Mutating a nanobody against a Chishuiella changwenlii sorting domain protein

The target was the Por secretion system C-terminal sorting domain-containing protein from Chishuiella changwenlii, possibly just one domain of it: MKHVILFLSFFILTLGTASAQSRFDQDKAPISLYPNPASVSFTVKFESPSKINTVAVYSIIGNEVMSKKYEGNSKLNFNIQSLKKGKYIVRVFNNDGSTETLSLIKN

The starting nanobody was: QVQLVESGGGLVQAGGSLRLSCAASGFISGLDLMRWYRQAPGKEREWVAAILVGSGSTYYADSVKGRFTISRDNAKNTVYLQMNSLKPEDTAVYYCNVEKYSEDGPSTDYWGQGTQVTVSA

In silico complex, binder last:
């Protein structure tokens, strides 16, 4: 009789994996990043900023080079004059734990 | 892929402390995120904390900042959640999660099975 319950739990797990993917775009605020490529600075602009927690910039190997906690502004500016030329990853962390990732090219 | 096993849940009185562990198997790289989520009965799953594997940078939901600490042991491929000053509102199933970075598409999430934390008044 316990085995019938296990079959029901397998069904629930299958539905969870099919429907609960974190890739739903509706959970993320639209963002734009400009200029890109950038030399001195870049700006992250938020269309729906109320869900944003933090924006961070990483090297391609995962070292955090800078971050800013969101404080209610529609834009955040990052001074990157001191960064080496190359590709960086800009990651937006939302209050629900979801993320959005954009590439930045530093000239 | 990645498999996650949580441990360390239990019953604790309000004001107490508990340490959760999440052992990961499989390949984890520096741009991947290891995270904790929780879900109380009748509520939506909510994010608690995250750690970036490469830098060890940490991020917290406002509701737990100052009380909870996420950390990682690279040698054991294990992430921890130290929970201090626990409140009855912290009662939930706690889930470990890994978000795998992807250069050319959406990220992939892996989830553990969860561990129960119960905080009595």
């Amino acid at each position: 009789m316990k085995h019938v319950i296990l079959f029901l739990s397998f069904f629930i797990l299958t539905l969870g994996t099919a429907s609960a993917q974190s890739r739903f775009d509706q959970d993320k605020a639209p963002i734009s990043l400009y200029p890109n490529p950038a030399s001195v600075s870049f700006t992250v602009k938020f269309e729906s900023p109320s869900k944003i927690n933090t924006v961070a910039v990483y090297s391609i190997i995962g070292n955090e080079v800078m971050s800013k906690k969101y404080e209610g502004n529609s834009k955040l500016n990052f001074n990157i004059q001191s960064l080496k030329k190359g590709k960086y990853i800009v990651r937006v962390f939302n209050n629900d734990g979801s993320t959005e990732t954009l590439s930045l090219i530093k000239n | 892929q990645v498999q996650l096993v949580e441990s360390g849940g239990g019953l604790v009185q309000a004001g107490g402390s508990l340490r959760l562990s999440c052992a990961a198997s499989g390949f984890i790289s520096g741009l991947d995120l290891m995270r904790w989520y929780r879900q109380a009965p009748g509520k939506e799953r909510e994010w608690v904390a995250a750690i970036l594997v490469g830098s060890g940078s940490t991020y917290y939901a406002d509701s737990v900042k100052g009380r909870f600490t996420i950390s990682r042991d690279n040698a054991k491929n294990t992430v921890y959640l130290q929970m201090n000053s626990l409140k009855p509102e912290d009662t939930a199933v706690y889930y470990c999660n890994v978000e795998k970075y992807s250069e050319d598409g959406p990220s992939t999430d892996y989830w553990g099975q969860g561990t129960q934390v119960t905080v009595s008044a």

The site spanned the target's strands around Tyr58, Ile89, Arg91, Phe93 and Thr99, plus the loops at Ser59 to Glu64 and Asn95 to Asp96. The binder's CDR2 lay along the first loop, CDR1 reached Arg91 and Phe93, CDR3 met Thr99 and Thr101, and framework residues covered the second loop and Gly97. Numbering is sequential along each chain, with no antibody scheme. All structures and binding effects here are computational predictions, not measurements.

1. Here's the takeaway for Ser55Ala, in CDR2: predicted binding held steady. Alanine kept the backbone hydrogen bond to target Gly62 and leaned on Glu64 instead of Asn63, so the serine hydroxyl seemed dispensable. The starting design remained the running best.

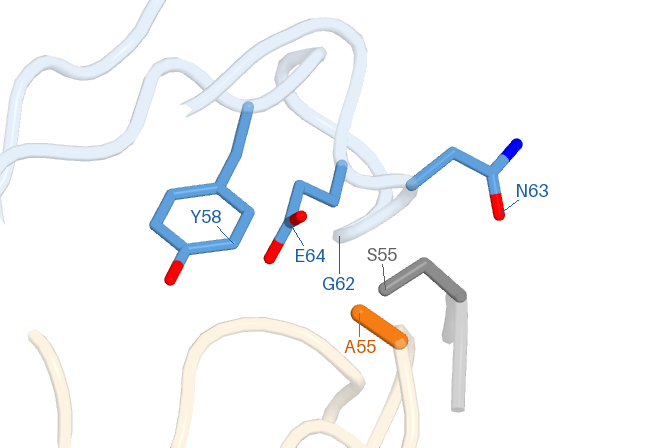
Ser55Ala, with the old side chain gray, the new one orange and target Tyr58, Gly62, Asn63 and Glu64 blue. Only one of the repeated predictions is pictured each time, with dashes for its possible hydrogen bonds; the discussion ignores those that don't recur across predictions.

2. I'd call Ser55Tyr+Ser107Lys a predicted winner for binding. Tyr55 gave up the backbone bond to target Gly62 but lay against both Asn63 and Glu64. In CDR3, where Ser107 had no stable contact, the longer lysine hydrogen-bonded to target Thr99 and its backbone. Either mutation could have been responsible, and both were carried forward.

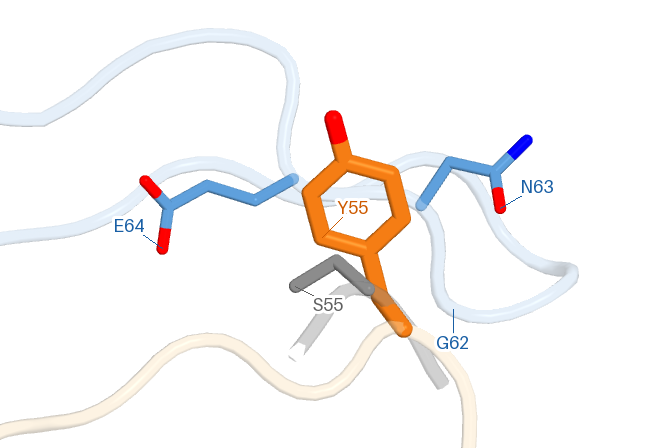
Ser55Tyr beside target Gly62, Asn63 and Glu64.

3. With Tyr55Trp+Pro106Gly in place, the modelled binder underperformed the running best. Tryptophan met the same target residues as tyrosine, and neither residue at 106 made lasting contact, but binder Lys107 lost a hydrogen bond to target Thr99. Glycine may have loosened CDR3, though the two effects couldn't be separated. Both were dropped.

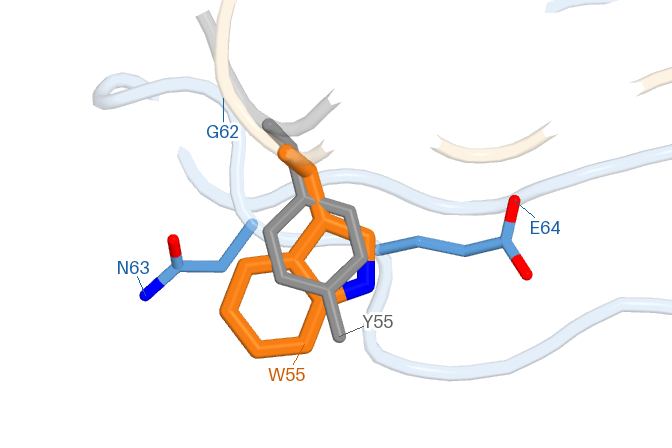
Tyr55Trp near target Gly62, Asn63 and Glu64.

4. When Gly54Asn was introduced in CDR2, the computed verdict was improvement. Glycine had made no stable contact, whereas asparagine hydrogen-bonded to the backbone of target Ile61. The binder shifted, bringing its Leu52 against target Gly62 and its Tyr55 against Ile61 and Gly62. The amide probably helped anchor CDR2 to that loop, and it was kept.

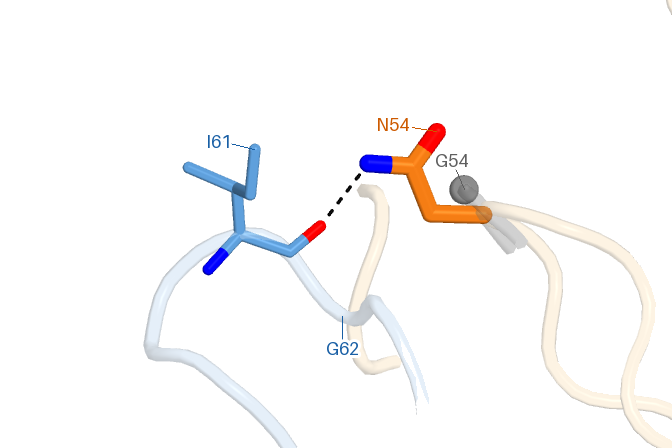
Gly54Asn beside target Ile61 and Gly62.

5. The takeaway for Pro106Leu was that predicted binding deteriorated. Proline had only grazed target Ser22, leucine found no regular partner, and binder Glu103 lost its hydrogen bond to target Ser103. I suspect proline's rigid ring helped shape CDR3, so its value lay beyond its own contacts. Proline stayed.

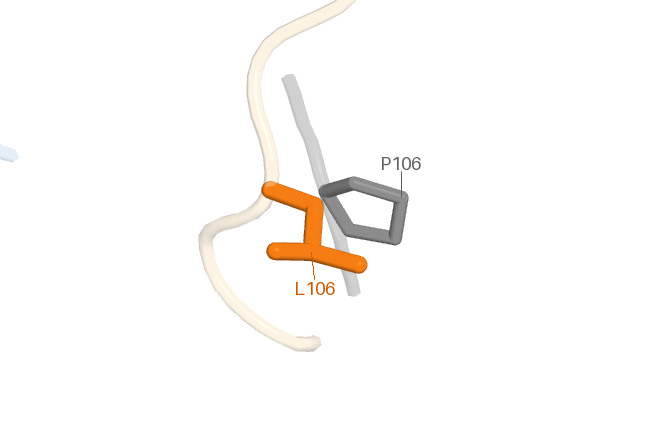
Pro106Leu, with the old binder overlaid on the new pose and no target residue near enough to draw.

6. I'd call Tyr55Trp+Tyr59Phe a heavy loser for predicted binding. Trp55 touched only target Asn63, giving up Ile61 and Gly62. Phe59, also in CDR2, still rested on target Thr54 and Phe93, but without a hydroxyl it lost the hydrogen bonds to Tyr58 and Glu64. The salt bridge from binder Asp62 to target Lys69 also went. Neither mutation could be blamed alone, and neither was kept.

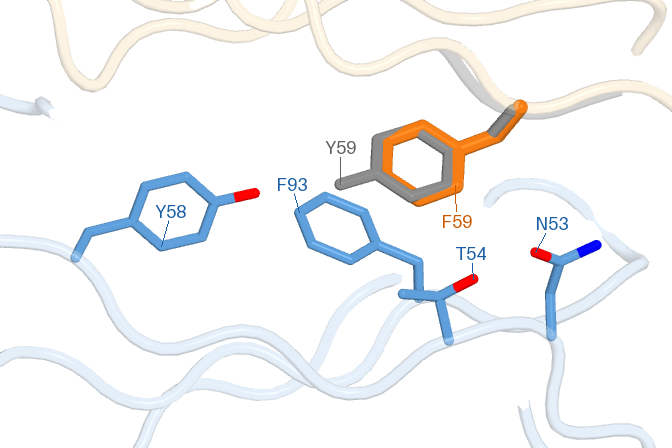
Tyr59Phe near target Thr54, Tyr58 and Phe93, with the old binder overlaid on the new pose.

7. With Leu31Ile in CDR1, the modelled binder fell far below the running best. Leucine's backbone had hydrogen-bonded to target Arg91, while isoleucine held no consistent contact. The binder moved, and a new salt bridge from its Asp32 to Arg91 came with the loss of Asn54's bond to target Ile61. Branching next to the backbone may have distorted CDR1. Leucine stayed.

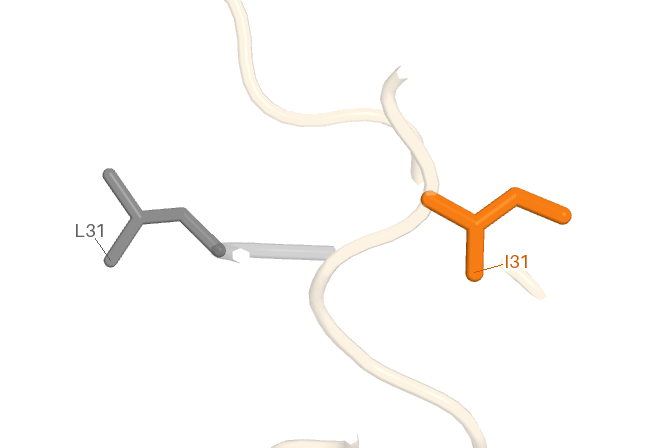
Leu31Ile, with the old binder overlaid on the new pose and no target residue within drawing range.

8. For Tyr55Thr, the computed verdict was severe impairment, and it was discarded. The ring had covered target Ile61, Gly62 and Asn63, whereas threonine only brushed Gly62 and Glu64. Binder Leu52 also came off Gly62. A short side chain apparently couldn't replace that broad surface.

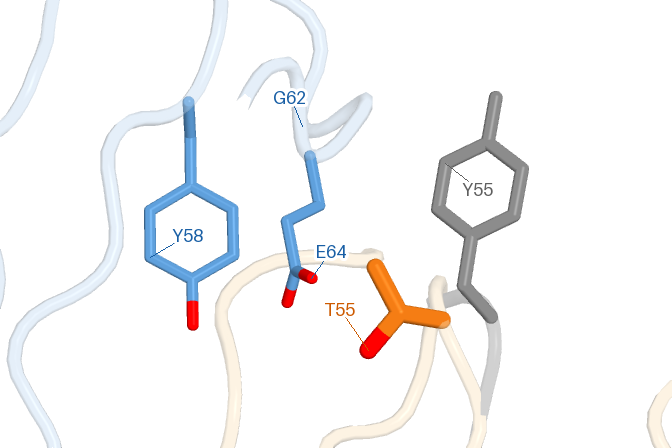
Tyr55Thr near target Tyr58, Gly62 and Glu64, with the old binder overlaid on the new pose.

9. The takeaway for Leu52Met, in CDR2, was that predicted binding improved. Methionine retained leucine's contacts with target Tyr58 and Gly62 and added Arg91, plausibly because its unbranched chain reached farther. Binder Lys107 gained a hydrogen bond to target Thr101, while binder Ser57 lost one to target Glu64. Met52 joined the running best.

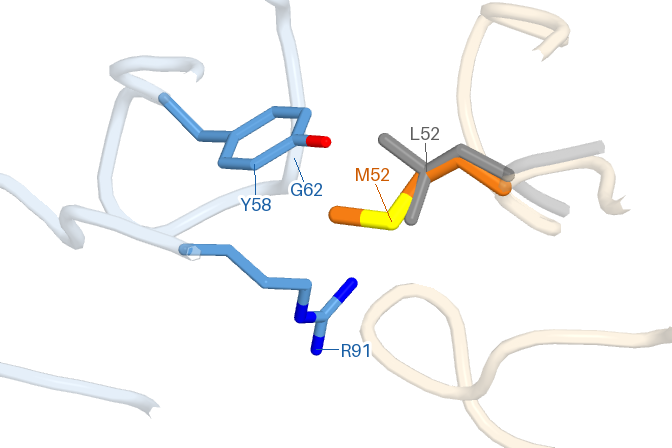
Leu52Met among target Tyr58, Gly62 and Arg91.

10. I'd call Tyr59Gly a major loser for modelled binding. Tyrosine had nestled against target Thr54, Ala56 and Phe93 while hydrogen-bonding to Tyr58 and Glu64. Glycine kept none of that, and binder Tyr55 slipped off target Ile61 and Gly62, suggesting that Tyr59 steadied the rest of CDR2. The mutation was dropped.

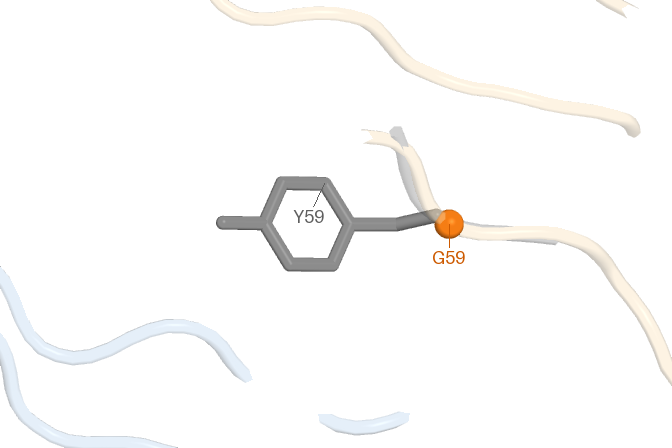
Tyr59Gly, with the old binder overlaid on the new pose and no target residue close enough to show.

11. With Tyr55Asn in place, the binder was predicted to underperform the running best badly. Asparagine merely skimmed target Tyr58 and Gly62 to Glu64, and binder Met52 lost its hold on target Gly62 and Arg91. As with threonine, a small polar group seemed a poor substitute for a ring. Tyrosine stayed.

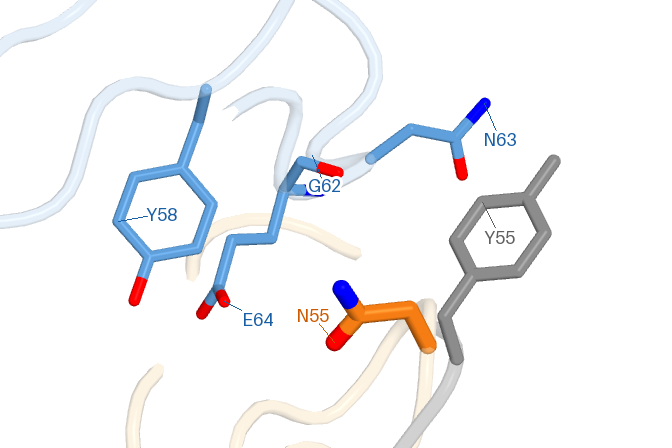
Tyr55Asn near target Tyr58, Gly62, Asn63 and Glu64, with the old binder overlaid on the new pose.

12. When Tyr101Arg went into CDR3, the computed verdict was a large impairment. Tyrosine had sat on target Ile89 and Thr101. Arginine kept only Thr101 and put a positive charge near target Arg91. The pose changed, with binder Leu33 and Met52 both leaving Arg91. Repulsion and lost hydrophobic contact were the likely causes, and the mutation was rejected.

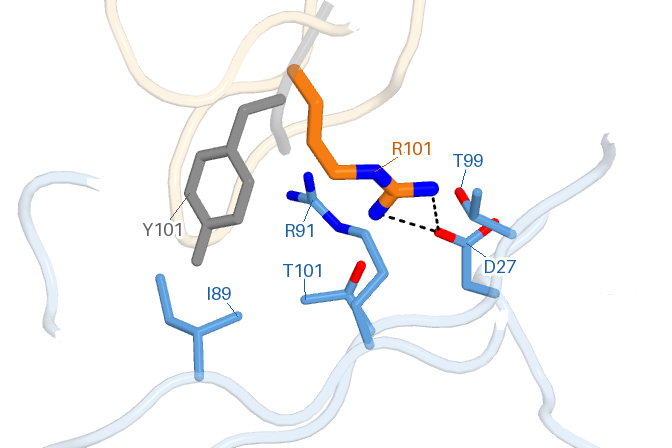
Tyr101Arg near target Ile89, Arg91, Thr99 and Thr101.

13. The takeaway for Leu33Glu, in CDR1, was that predicted binding deteriorated sharply. Leucine had pressed against target Arg91 and Phe93. Glutamate kept only Phe93 and formed no salt bridge with the arginine, so it probably paid for burying a charge with little in return. Leucine stayed.

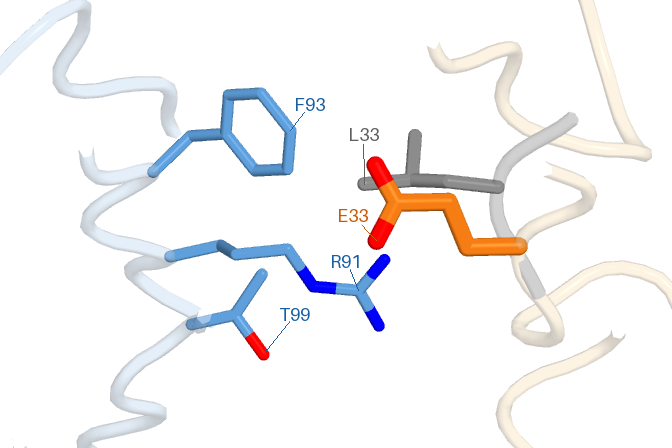
Leu33Glu near target Arg91, Phe93 and Thr99.

14. I'd call Asn54Gln a predicted loser for binding, and it wasn't kept. Glutamine lost the hydrogen bond to the backbone of target Ile61 and hardly touched that residue. One extra methylene presumably carried the amide out of position.

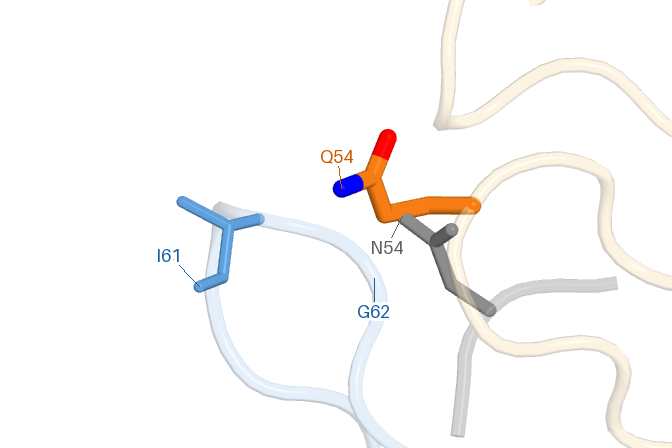
Asn54Gln beside target Ile61 and Gly62.

15. With Tyr59Asn, the modelled binder trailed the running best by a wide margin. Of tyrosine's partners on the target, only Phe93 remained, although binder Ser57 regained its hydrogen bond to target Glu64. Asparagine could hydrogen-bond in principle, but apparently lacked the reach and the flat surface needed here. Tyrosine stayed.

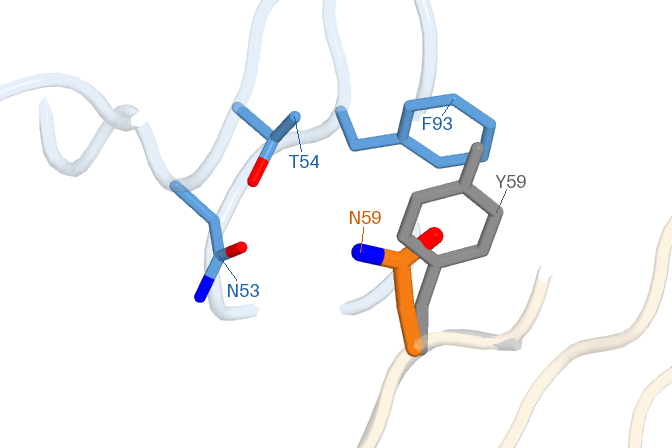
Tyr59Asn near target Asn53, Thr54 and Phe93, with the old binder overlaid on the new pose.

16. For Pro106Asp, the computed verdict was impairment, so it was dropped. Proline by now rested on target Phe24, in a helix. Aspartate made no lasting contact, and binder Lys107 lost its bond to target Thr101. This again fitted the idea that proline held CDR3 in a useful shape.

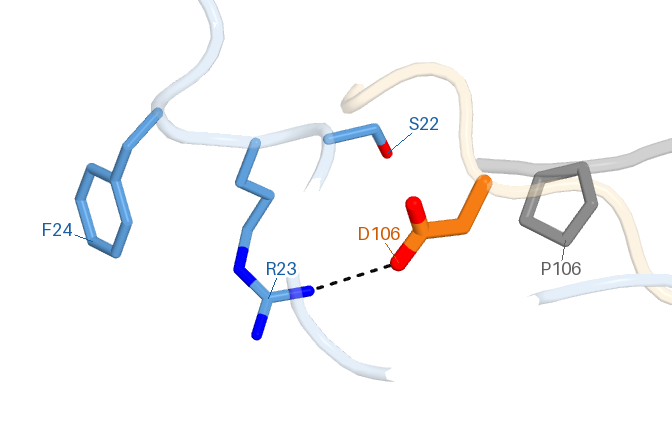
Pro106Asp near target Ser22, Arg23 and Phe24.

17. The takeaway for Tyr55Phe was that predicted binding held roughly steady. Phenylalanine covered target Ile61, Gly62 and Asn63 as tyrosine had, although binder Pro106 came away from target Phe24. The ring seemed to matter and the hydroxyl little. The running best kept tyrosine.

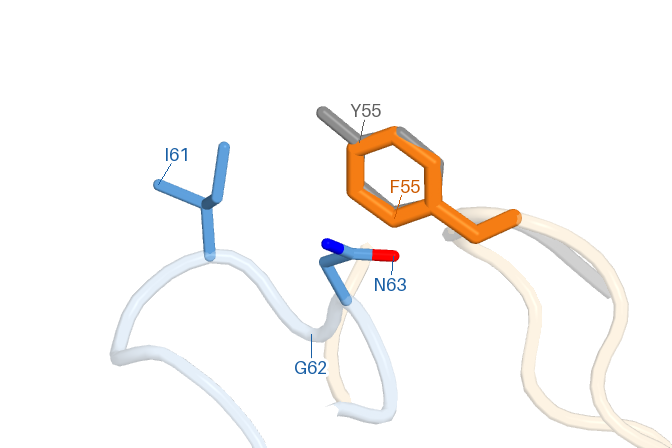
Tyr55Phe against target Ile61, Gly62 and Asn63.

18. I'd call Leu31Met neutral for modelled binding. Methionine preserved the backbone hydrogen bond to target Arg91 and the contacts with Ile61 and Ile89, and added Gly62. Like leucine, it has no branch beside the backbone, which may be why it fitted where isoleucine didn't. Leucine was retained.

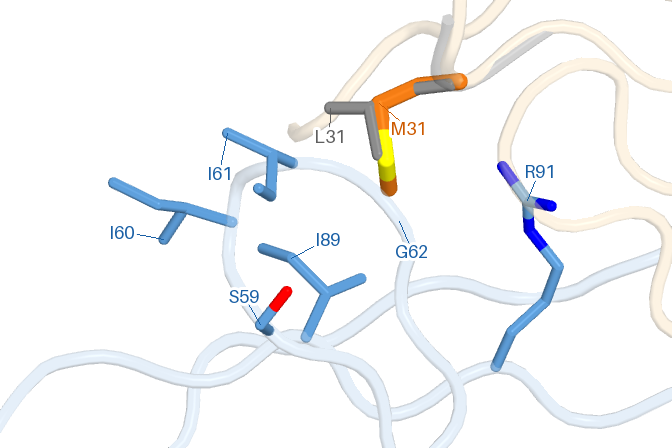
Leu31Met among target Ile61, Gly62, Ile89 and Arg91.

19. With Ser57Thr in CDR2, the binder was predicted to underperform the running best. Serine had sat against target Glu64, threonine scarcely reached it, and binder Tyr59 lost contact with target Ala56. The added methyl may have nudged the loop, but the contacts didn't settle that. Serine stayed.

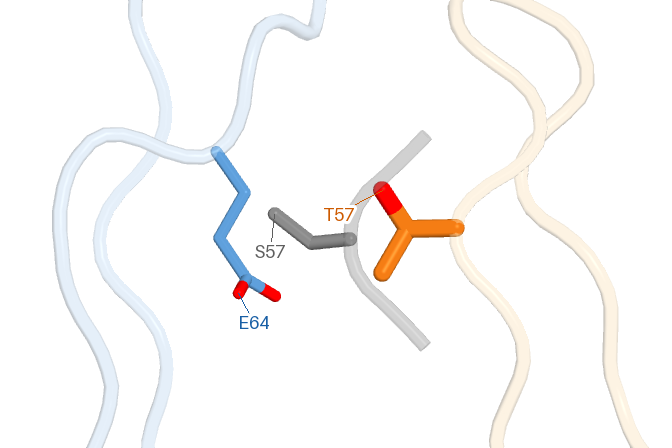
Ser57Thr beside target Glu64.

The best design overall carried Leu52Met+Gly54Asn+Ser55Tyr+Ser107Lys. Its predicted binding was far better than the start's, though the modelled interface was only moderately confident. Its sequence was: QVQLVESGGGLVQAGGSLRLSCAASGFISGLDLMRWYRQAPGKEREWVAAIMVNYGSTYYADSVKGRFTISRDNAKNTVYLQMNSLKPEDTAVYYCNVEKYSEDGPKTDYWGQGTQVTVSA

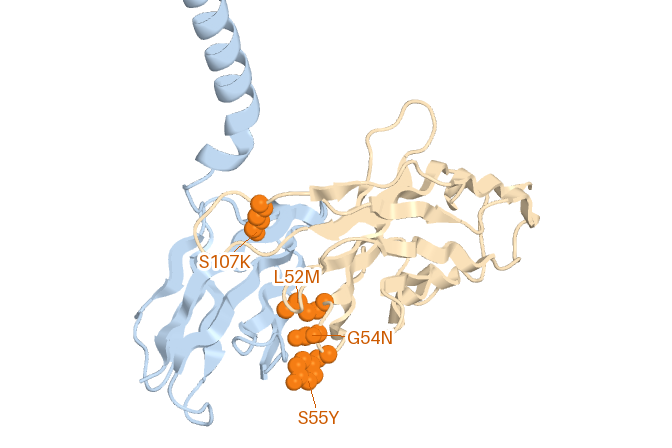
The final complex, with the target pale blue, the binder pale orange and side chains that differ from the start as orange spheres.

So what does this target want? The predictions favored a close fit between CDR2 and the target surface from Thr54 to Glu64. On the binder, that meant methionine at 52 reaching target Arg91, asparagine at 54 bonding to the Ile61 backbone, tyrosine or phenylalanine at 55 covering the loop, serine at 57, and tyrosine at 59 both packing and hydrogen-bonding. Around target Ile89, Arg91 and Phe93, they favored uncharged, largely hydrophobic binder residues: leucine or methionine at 31, leucine at 33 and tyrosine at 101. In CDR3 they also favored proline at 106. Binder Lys107 bonded to target Thr99 and Thr101, but was never tested alone.

The predictions argued against small replacements for the rings at binder positions 55 and 59, extra branching near the backbone at 31 or 57, a longer amide at 54, and either glutamate at 33 or arginine at 101 beside target Arg91. Tryptophan at 55 appeared only in losing pairs, so its own effect remained unresolved.